Designing a minibinder for ribosomal protein uS17

The surface this binder covers is a stretch of beta strands and neighboring loops, where hydrophobic side chains lie among arginines and lysines. It belongs to bacterial uS17, a protein of the small ribosomal subunit. Every structure and effect on binding described here is a computed estimate, presumably reasonable but never measured.

The target sequence: MAARKLQGTVVSDKMDKTRVVAVSRLAKHPIYQKMYKVTARFKAHDEQNEYKMGDVVIIEETRPVSRDKRFRIVGKI

The starting binder, 84 residues long: GEPFSAENNVVFEVEVEGKPPFVVAKKGATKAAVRARIREETGKENIRVRRADRRYAKDLFAMIRELFGDDLSADSEVVIEVPQ

The two are predicted to dock like this:
């Protein structure tokens, strides 16, 4: 199984070598028959501080770089 | 780290004037902290925040875990936009 990859948008670039990436998914509630948009925010490693707020990026699961950081940015779309 | 769960993460229902209600799940947050952040992000003053009912929260956690699986931990922040 390939490393887990998620697509999201950078919503914070304030931290050194760290970006907050928002990943959204749609779910249909089985009872209410309505679409829920669910967004999770992930901290992703950006060694070169290359990615900025608004960039659409791919993050890949990696071994933890820090307490909250189990992903790294591997590219921009 | 700690698992993303109802035991570790607090769920708030949020109402902002002119917007559909949404839900935020966050570790250790208070109503005041959630309100302040939403005011900062939206610029709106009419914001209501309440802690979600435990049963409702459990259903939401089940949905979140189905969508994101093991990618989440207690430190993860999740926002759910409630249907229109």
């Amino acid at each position: 199984m390939a490393a887990r990859k998620l697509q999201g948008t950078v919503v914070s670039d304030k931290m050194d070598k760290t970006r907050v990436v928002a990943v959204s998914r749609l779910a249909k509630h089985p009872i209410y028959q309505k679409m829920y948009k669910v967004t999770a925010r992930f901290k992703a490693h950006d060694e070169q501080n290359e990615y900025k707020m608004g960039d659409v990026v791919i993050i890949e699961e990696t071994r933890p770089v820090s307490r909250d950081k189990r992903f790294r940015i591997v590219g921009k779309i | 780290g700690e698992p993303f769960s109802a035991e570790n993460n607090v769920v708030f229902e949020v109402e902002v004037e002119g917007k559909p209600p949404f839900v935020v799940a966050k570790k250790g947050a208070t109503k005041a902290a959630v309100r302040a952040r939403i005011r900062e992000e939206t610029g709106k003053e009419n914001i209501r925040v309440r802690r979600a009912d435990r049963r409702y929260a459990k259903d939401l956690f089940a949905m979140i875990r189905e969508l994101f699986g093991d990618d989440l931990s207690a430190d993860s922040e999740v926002v759910i936009e409630v249907p229109q």

Each step mutates the template, meaning the best binder so far, and is compared with it. Mutated residues are always the binder's.

1. What happens with valine in place of Met63, which reaches from the second helix to the target's Ala27? The design ranks worse. Valine only grazes the target's Ala27, Pro30 and Tyr36, so it is probably too short to fill this space.

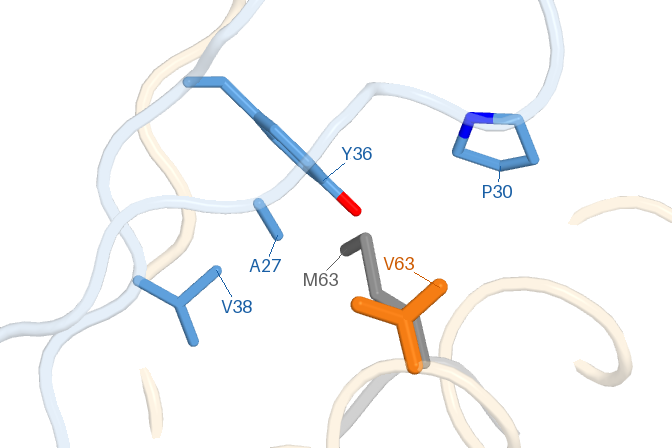
Valine in place of Met63 near the target's Ala27, Pro30 and Tyr36, with the old side chain gray, the new one orange and target residues blue. These views use one predicted model apiece and draw its polar contacts as dashes; some don't hold up in repeat predictions, and the text doesn't count them.

2. What about phenylalanine in place of Leu72 and lysine in place of Asp75? These loop residues touch the target's Phe42 and Asp68, respectively. The predicted loss is large. No reliable bound arrangement emerges, so there are no contacts to explain it, and neither mutation can be singled out.

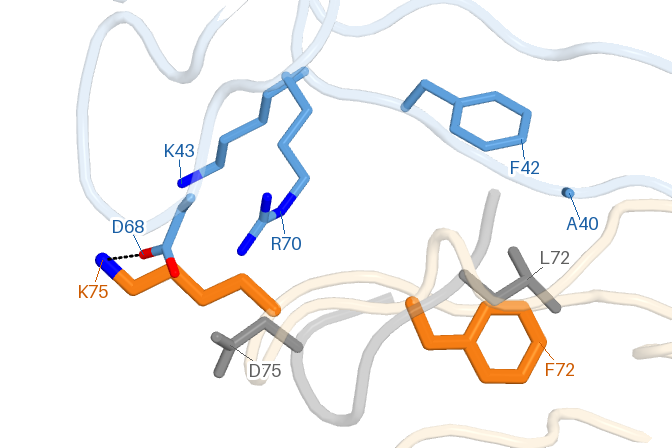
Phenylalanine in place of Leu72 and lysine in place of Asp75, near the target's Phe42 and Asp68.

3. How does the binder fare with phenylalanine in place of Glu77 and arginine in place of Val79? Their backbones pair with the target's Arg41 and Thr39, respectively, and Glu77 also forms a salt bridge with Arg41. It ranks far worse, and its placement becomes uncertain. Removing an acid and adding a base may suit this positive surface poorly.

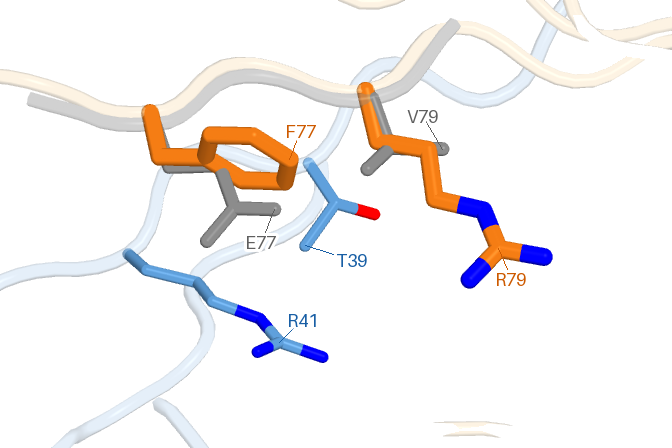
Phenylalanine in place of Glu77 and arginine in place of Val79, beside the target's Thr39 and Arg41.

4. And tyrosine in place of Asp75, which lies against a like charge, the target's Asp68? This is predicted to weaken binding. With no dependable pose, the cause is unclear; perhaps aspartate helps shape the binder's loop.

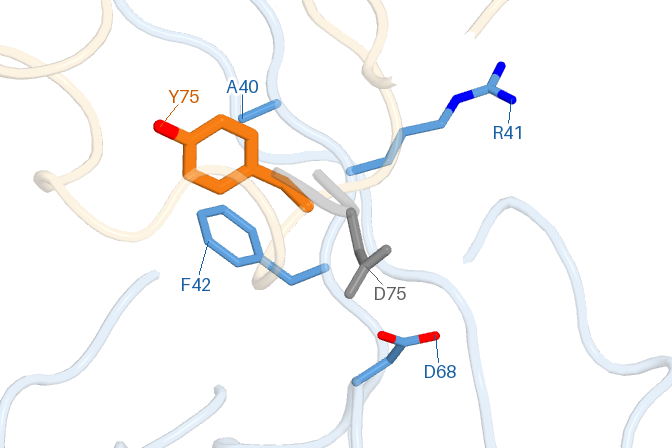
Tyrosine in place of Asp75, laid onto the template's pose near the target's Arg41, Phe42 and Asp68.

5. What comes of asparagine in place of Ser76, a loop residue that just brushes the target's Arg41? The result is a predicted gain, and this becomes the template. Asparagine hydrogen-bonds to the backbone of Arg41 and rests against the target's Phe42, apparently reaching what serine cannot.

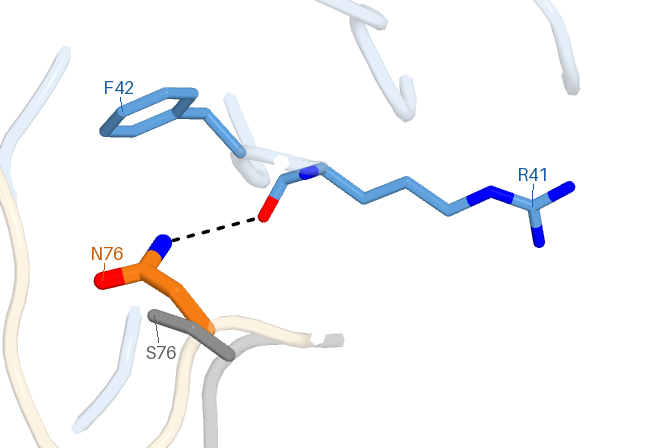
Asparagine in place of Ser76, beside the target's Arg41 and Phe42.

6. What does aspartate do in place of Leu67? This helix residue touches the target's Arg25, Ala27 and Val38, and makes a backbone hydrogen bond with Arg25. The modelled interaction gets much weaker. Only the Ala27 contact survives, suggesting that the site wants a nonpolar group despite the nearby arginine.

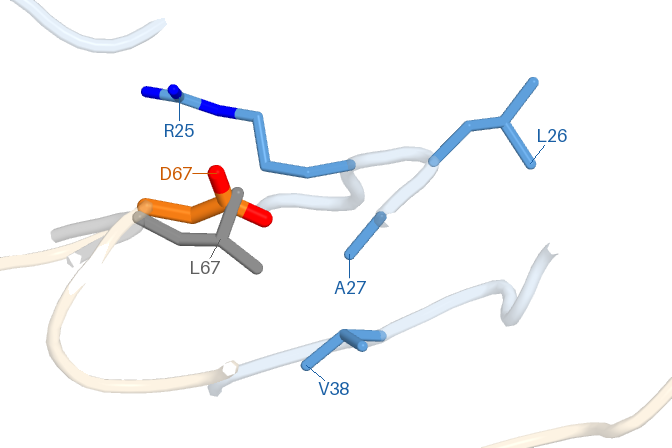
Aspartate in place of Leu67, near the target's Arg25, Ala27 and Val38.

7. What follows from proline in place of Asp59 and leucine in place of Asp71? Asp59, in the second helix, has no steady partner; Asp71, in the loop, touches the target's Leu6 and Phe42 and forms a salt bridge with its Arg4. The pair is computed to be favorable and joins the template. Proline meets the target's His29, while leucine lies against its Arg4, Leu6 and Phe71 and makes a backbone hydrogen bond with its Arg70. Either mutation could be responsible.

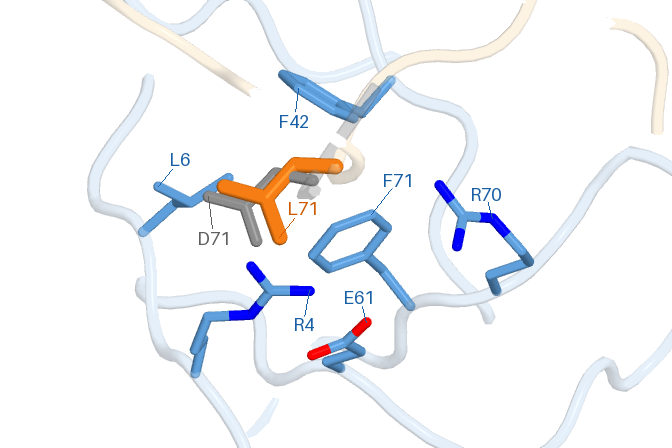
Leucine in place of Asp71, among the target's Arg4, Leu6, Arg70 and Phe71.

8. What if Pro59 stays, but aspartate returns in place of Leu71, against the target's Arg4, Leu6 and Phe71? There is a predicted loss, which shows that leucine itself contributes. The salt bridge with Arg4 returns, but the acid sits among hydrophobic groups and near the target's Glu61, which probably costs more than the bridge earns.

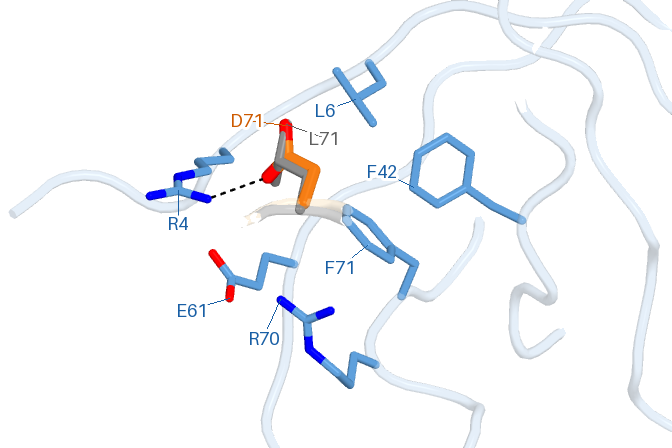
Aspartate in place of Leu71, near the target's Arg4, Leu6, Glu61 and Phe71.

9. How about methionine in place of Asp70, valine in place of Asn76 and tryptophan in place of Ile80? On the target, Asp70 forms a salt bridge with Arg4, Asn76 bonds to the Arg41 backbone, and Ile80, in the fourth strand, covers Tyr36 and Val38. Together they are predicted to weaken binding greatly. Methionine finds the target's Phe42 and Phe71, but both polar links vanish, tryptophan misses Tyr36, and the binder's Leu71 leaves Arg4 and Leu6. Any of these changes could matter.

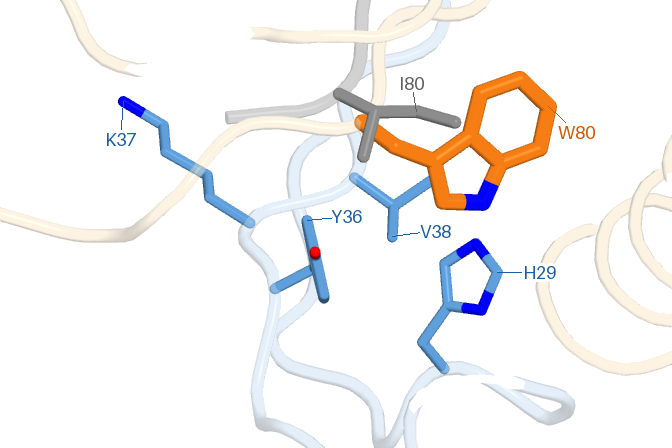
Tryptophan in place of Ile80, near the target's Tyr36, Lys37 and Val38.

10. What of leucine in place of Asp75, which touches the target's Asp68, and glutamine in place of Glu77, whose backbone pairs with its Arg41? The design ranks far worse and has no trustworthy pose. The blame cannot be divided, though every replacement of Asp75 has come with this uncertainty.

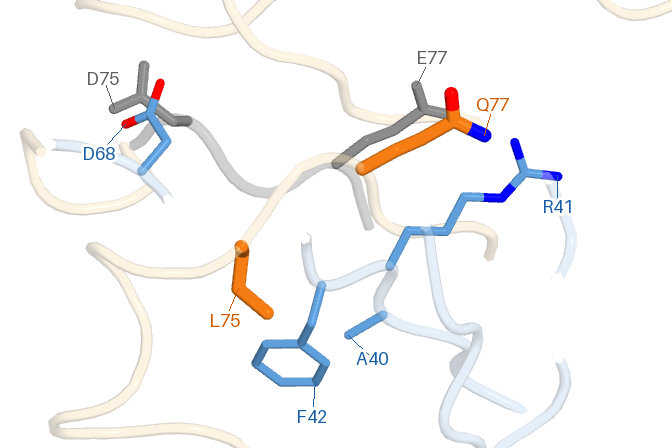
Leucine in place of Asp75 and glutamine in place of Glu77, near the target's Arg41 and Asp68.

11. What is the effect of alanine in place of Ile80, over the target's Tyr36 and Val38? The modelled interaction gets weaker. Alanine hardly reaches either residue, so isoleucine's hydrophobic bulk is probably useful.

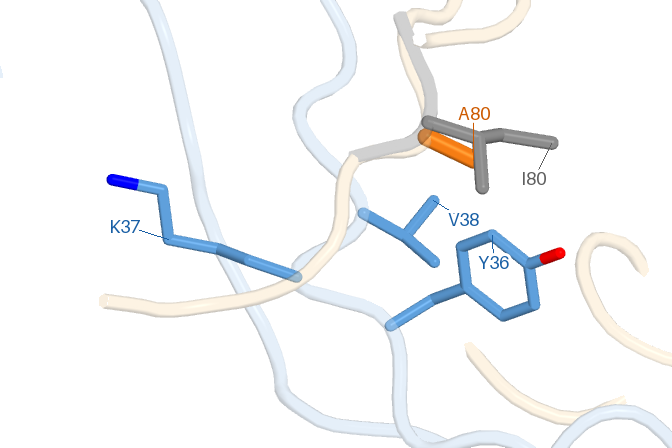
Alanine in place of Ile80, beside the target's Tyr36, Lys37 and Val38.

12. And phenylalanine in place of Leu71, against the target's Arg4, Leu6 and Phe71? Predicted binding is essentially unchanged, and leucine stays. The ring keeps those contacts and adds the target's Phe42, so the site seems to accept either hydrophobic shape.

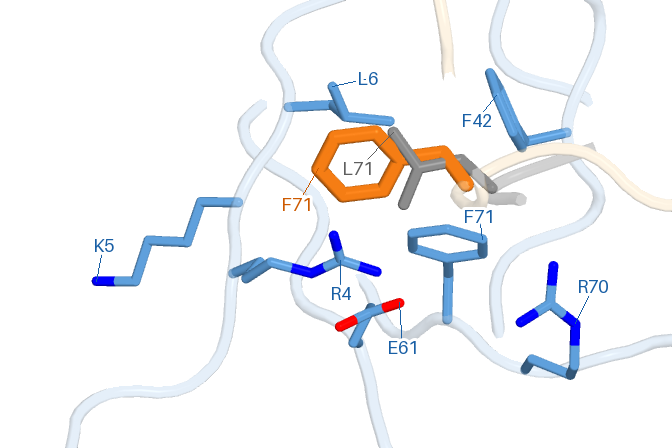
Phenylalanine in place of Leu71, among the target's Arg4, Leu6, Phe42 and Phe71.

13. What happens with aspartate in place of Glu77, whose backbone pairs with the target's Arg41? This is predicted to strengthen binding and is carried forward. The same backbone bond remains and no new contact appears, so the contacts leave the gain unexplained.

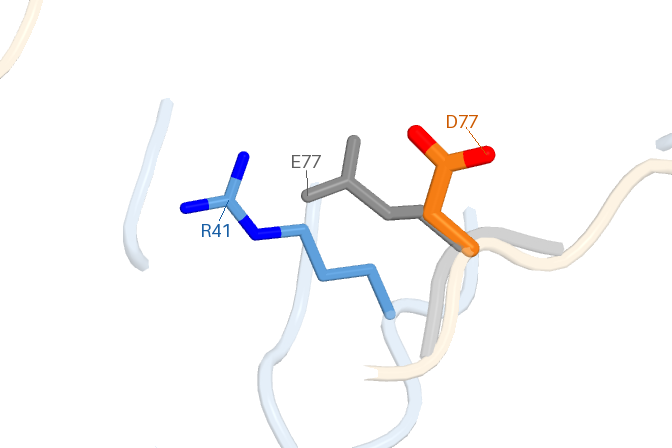
Aspartate in place of Glu77, beside the target's Arg41.

14. What results from valine in place of Leu67, isoleucine in place of Leu72 and phenylalanine in place of Val79? On the target, Leu67 touches Arg25, Ala27 and Val38, Leu72 touches Phe42, and Val79 pairs with the Thr39 backbone. The trio ranks better and becomes the template. Valine keeps only Arg25, isoleucine keeps Phe42, and phenylalanine retains the pairing while lying against the target's Arg41. The second helix also gains contacts with the target's Pro30 and Ile31. The added packing may help, but no single mutation can claim the credit.

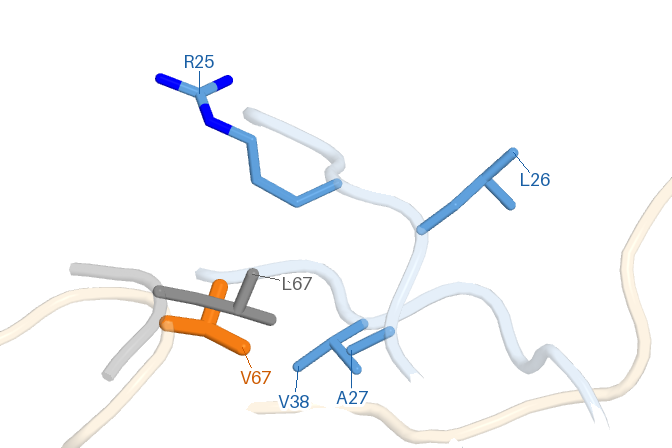
Valine in place of Leu67, near the target's Arg25, Ala27 and Val38.

15. How does valine do in place of Tyr56, a helix residue resting on the target's Ile31? The design ranks about the same, so tyrosine remains. Valine has no lasting contact, but the binder's Pro59 and Met63 pick up the target's His29, perhaps compensating.

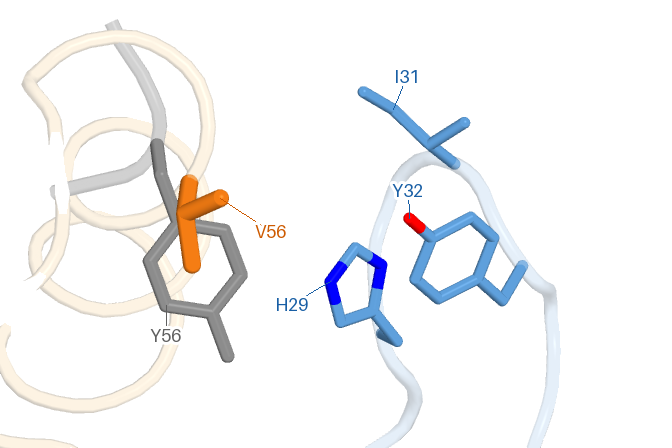
Valine in place of Tyr56, near the target's His29, Ile31 and Tyr32.

16. What about alanine in place of Glu40, which forms a salt bridge from the first helix to the target's Lys14? The modelled interaction holds level, and the template stands. The bridge disappears, so it probably contributes little, as is common for exposed charge pairs.

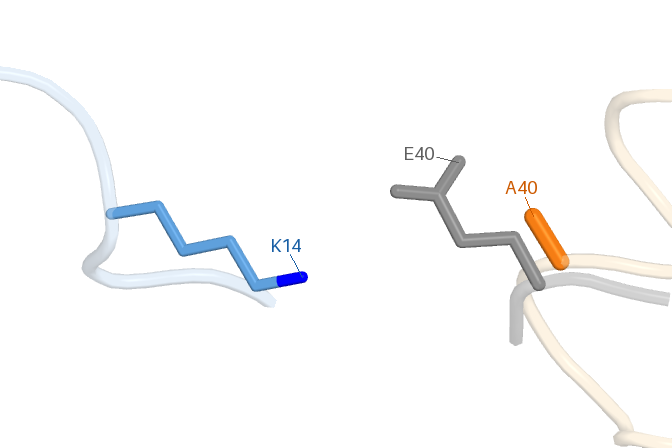
Alanine in place of Glu40, near the target's Lys14.

17. What comes of tyrosine in place of Phe68 and glutamine in place of Asn76? Phe68 sits among the target's Val23, Arg25, Val38, Thr39 and Ala40, while Asn76 bonds to its Arg41 backbone. The pair is computed to be strongly unfavorable. Yet glutamine keeps that bond, and tyrosine adds hydrogen bonds to the backbones of Val23 and Val38. Burying a hydroxyl may be costly, and the second helix's contacts shift, but the two mutations cannot be separated.

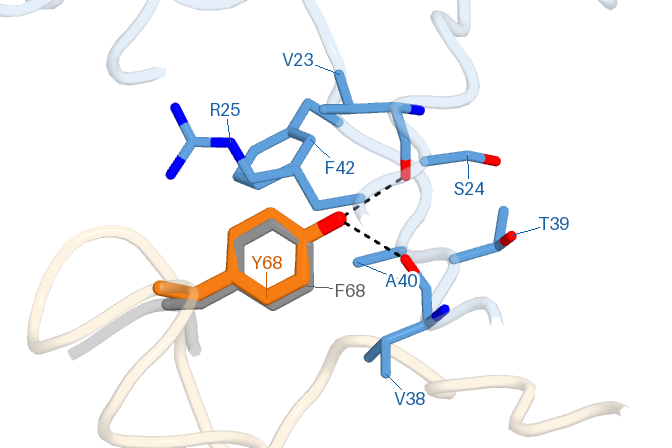
Tyrosine in place of Phe68, among the target's Val23, Arg25, Val38 and Ala40.

The best design is the template from step 14, carrying Pro59, Val67, Leu71, Ile72, Asn76, Asp77 and Phe79. It ranks far better than the start, and its interface is predicted with confidence.

Its sequence: GEPFSAENNVVFEVEVEGKPPFVVAKKGATKAAVRARIREETGKENIRVRRADRRYAKPLFAMIREVFGDLISADNDVFIEVPQ

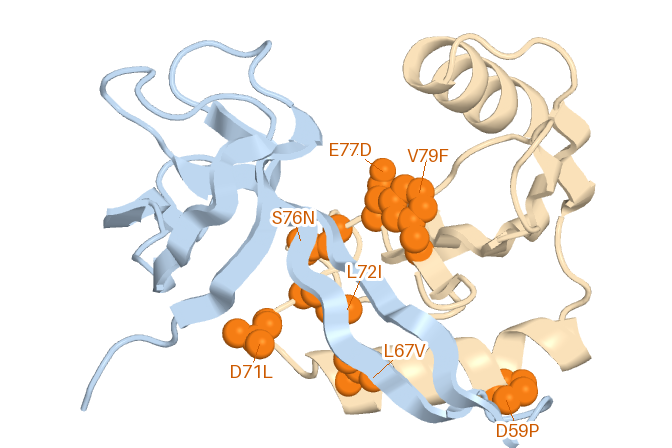
The final complex, with the target pale blue, the binder pale orange and side chains that differ from the start as orange spheres.

What does this target want? The predictions favor a binder whose residues 77, 79 and 81 pair backbone to backbone with the target's Arg41, Thr39 and Lys37, with hydrophobic packing alongside. On the binder, that means methionine's reach at 63, a nonpolar residue at 67, phenylalanine at 68, leucine or phenylalanine at 71, and isoleucine at 80. In the loop they favor aspartate at 75, asparagine at 76 and aspartate at 77. Tyr56 and Glu40 each appear dispensable.

The predictions argue against acids at binder positions 67 and 71, even with arginines nearby, against shrinking Met63 or Ile80, and against replacing Asp75. Extra hydrogen bonds or salt bridges do not by themselves assure a predicted gain on this surface.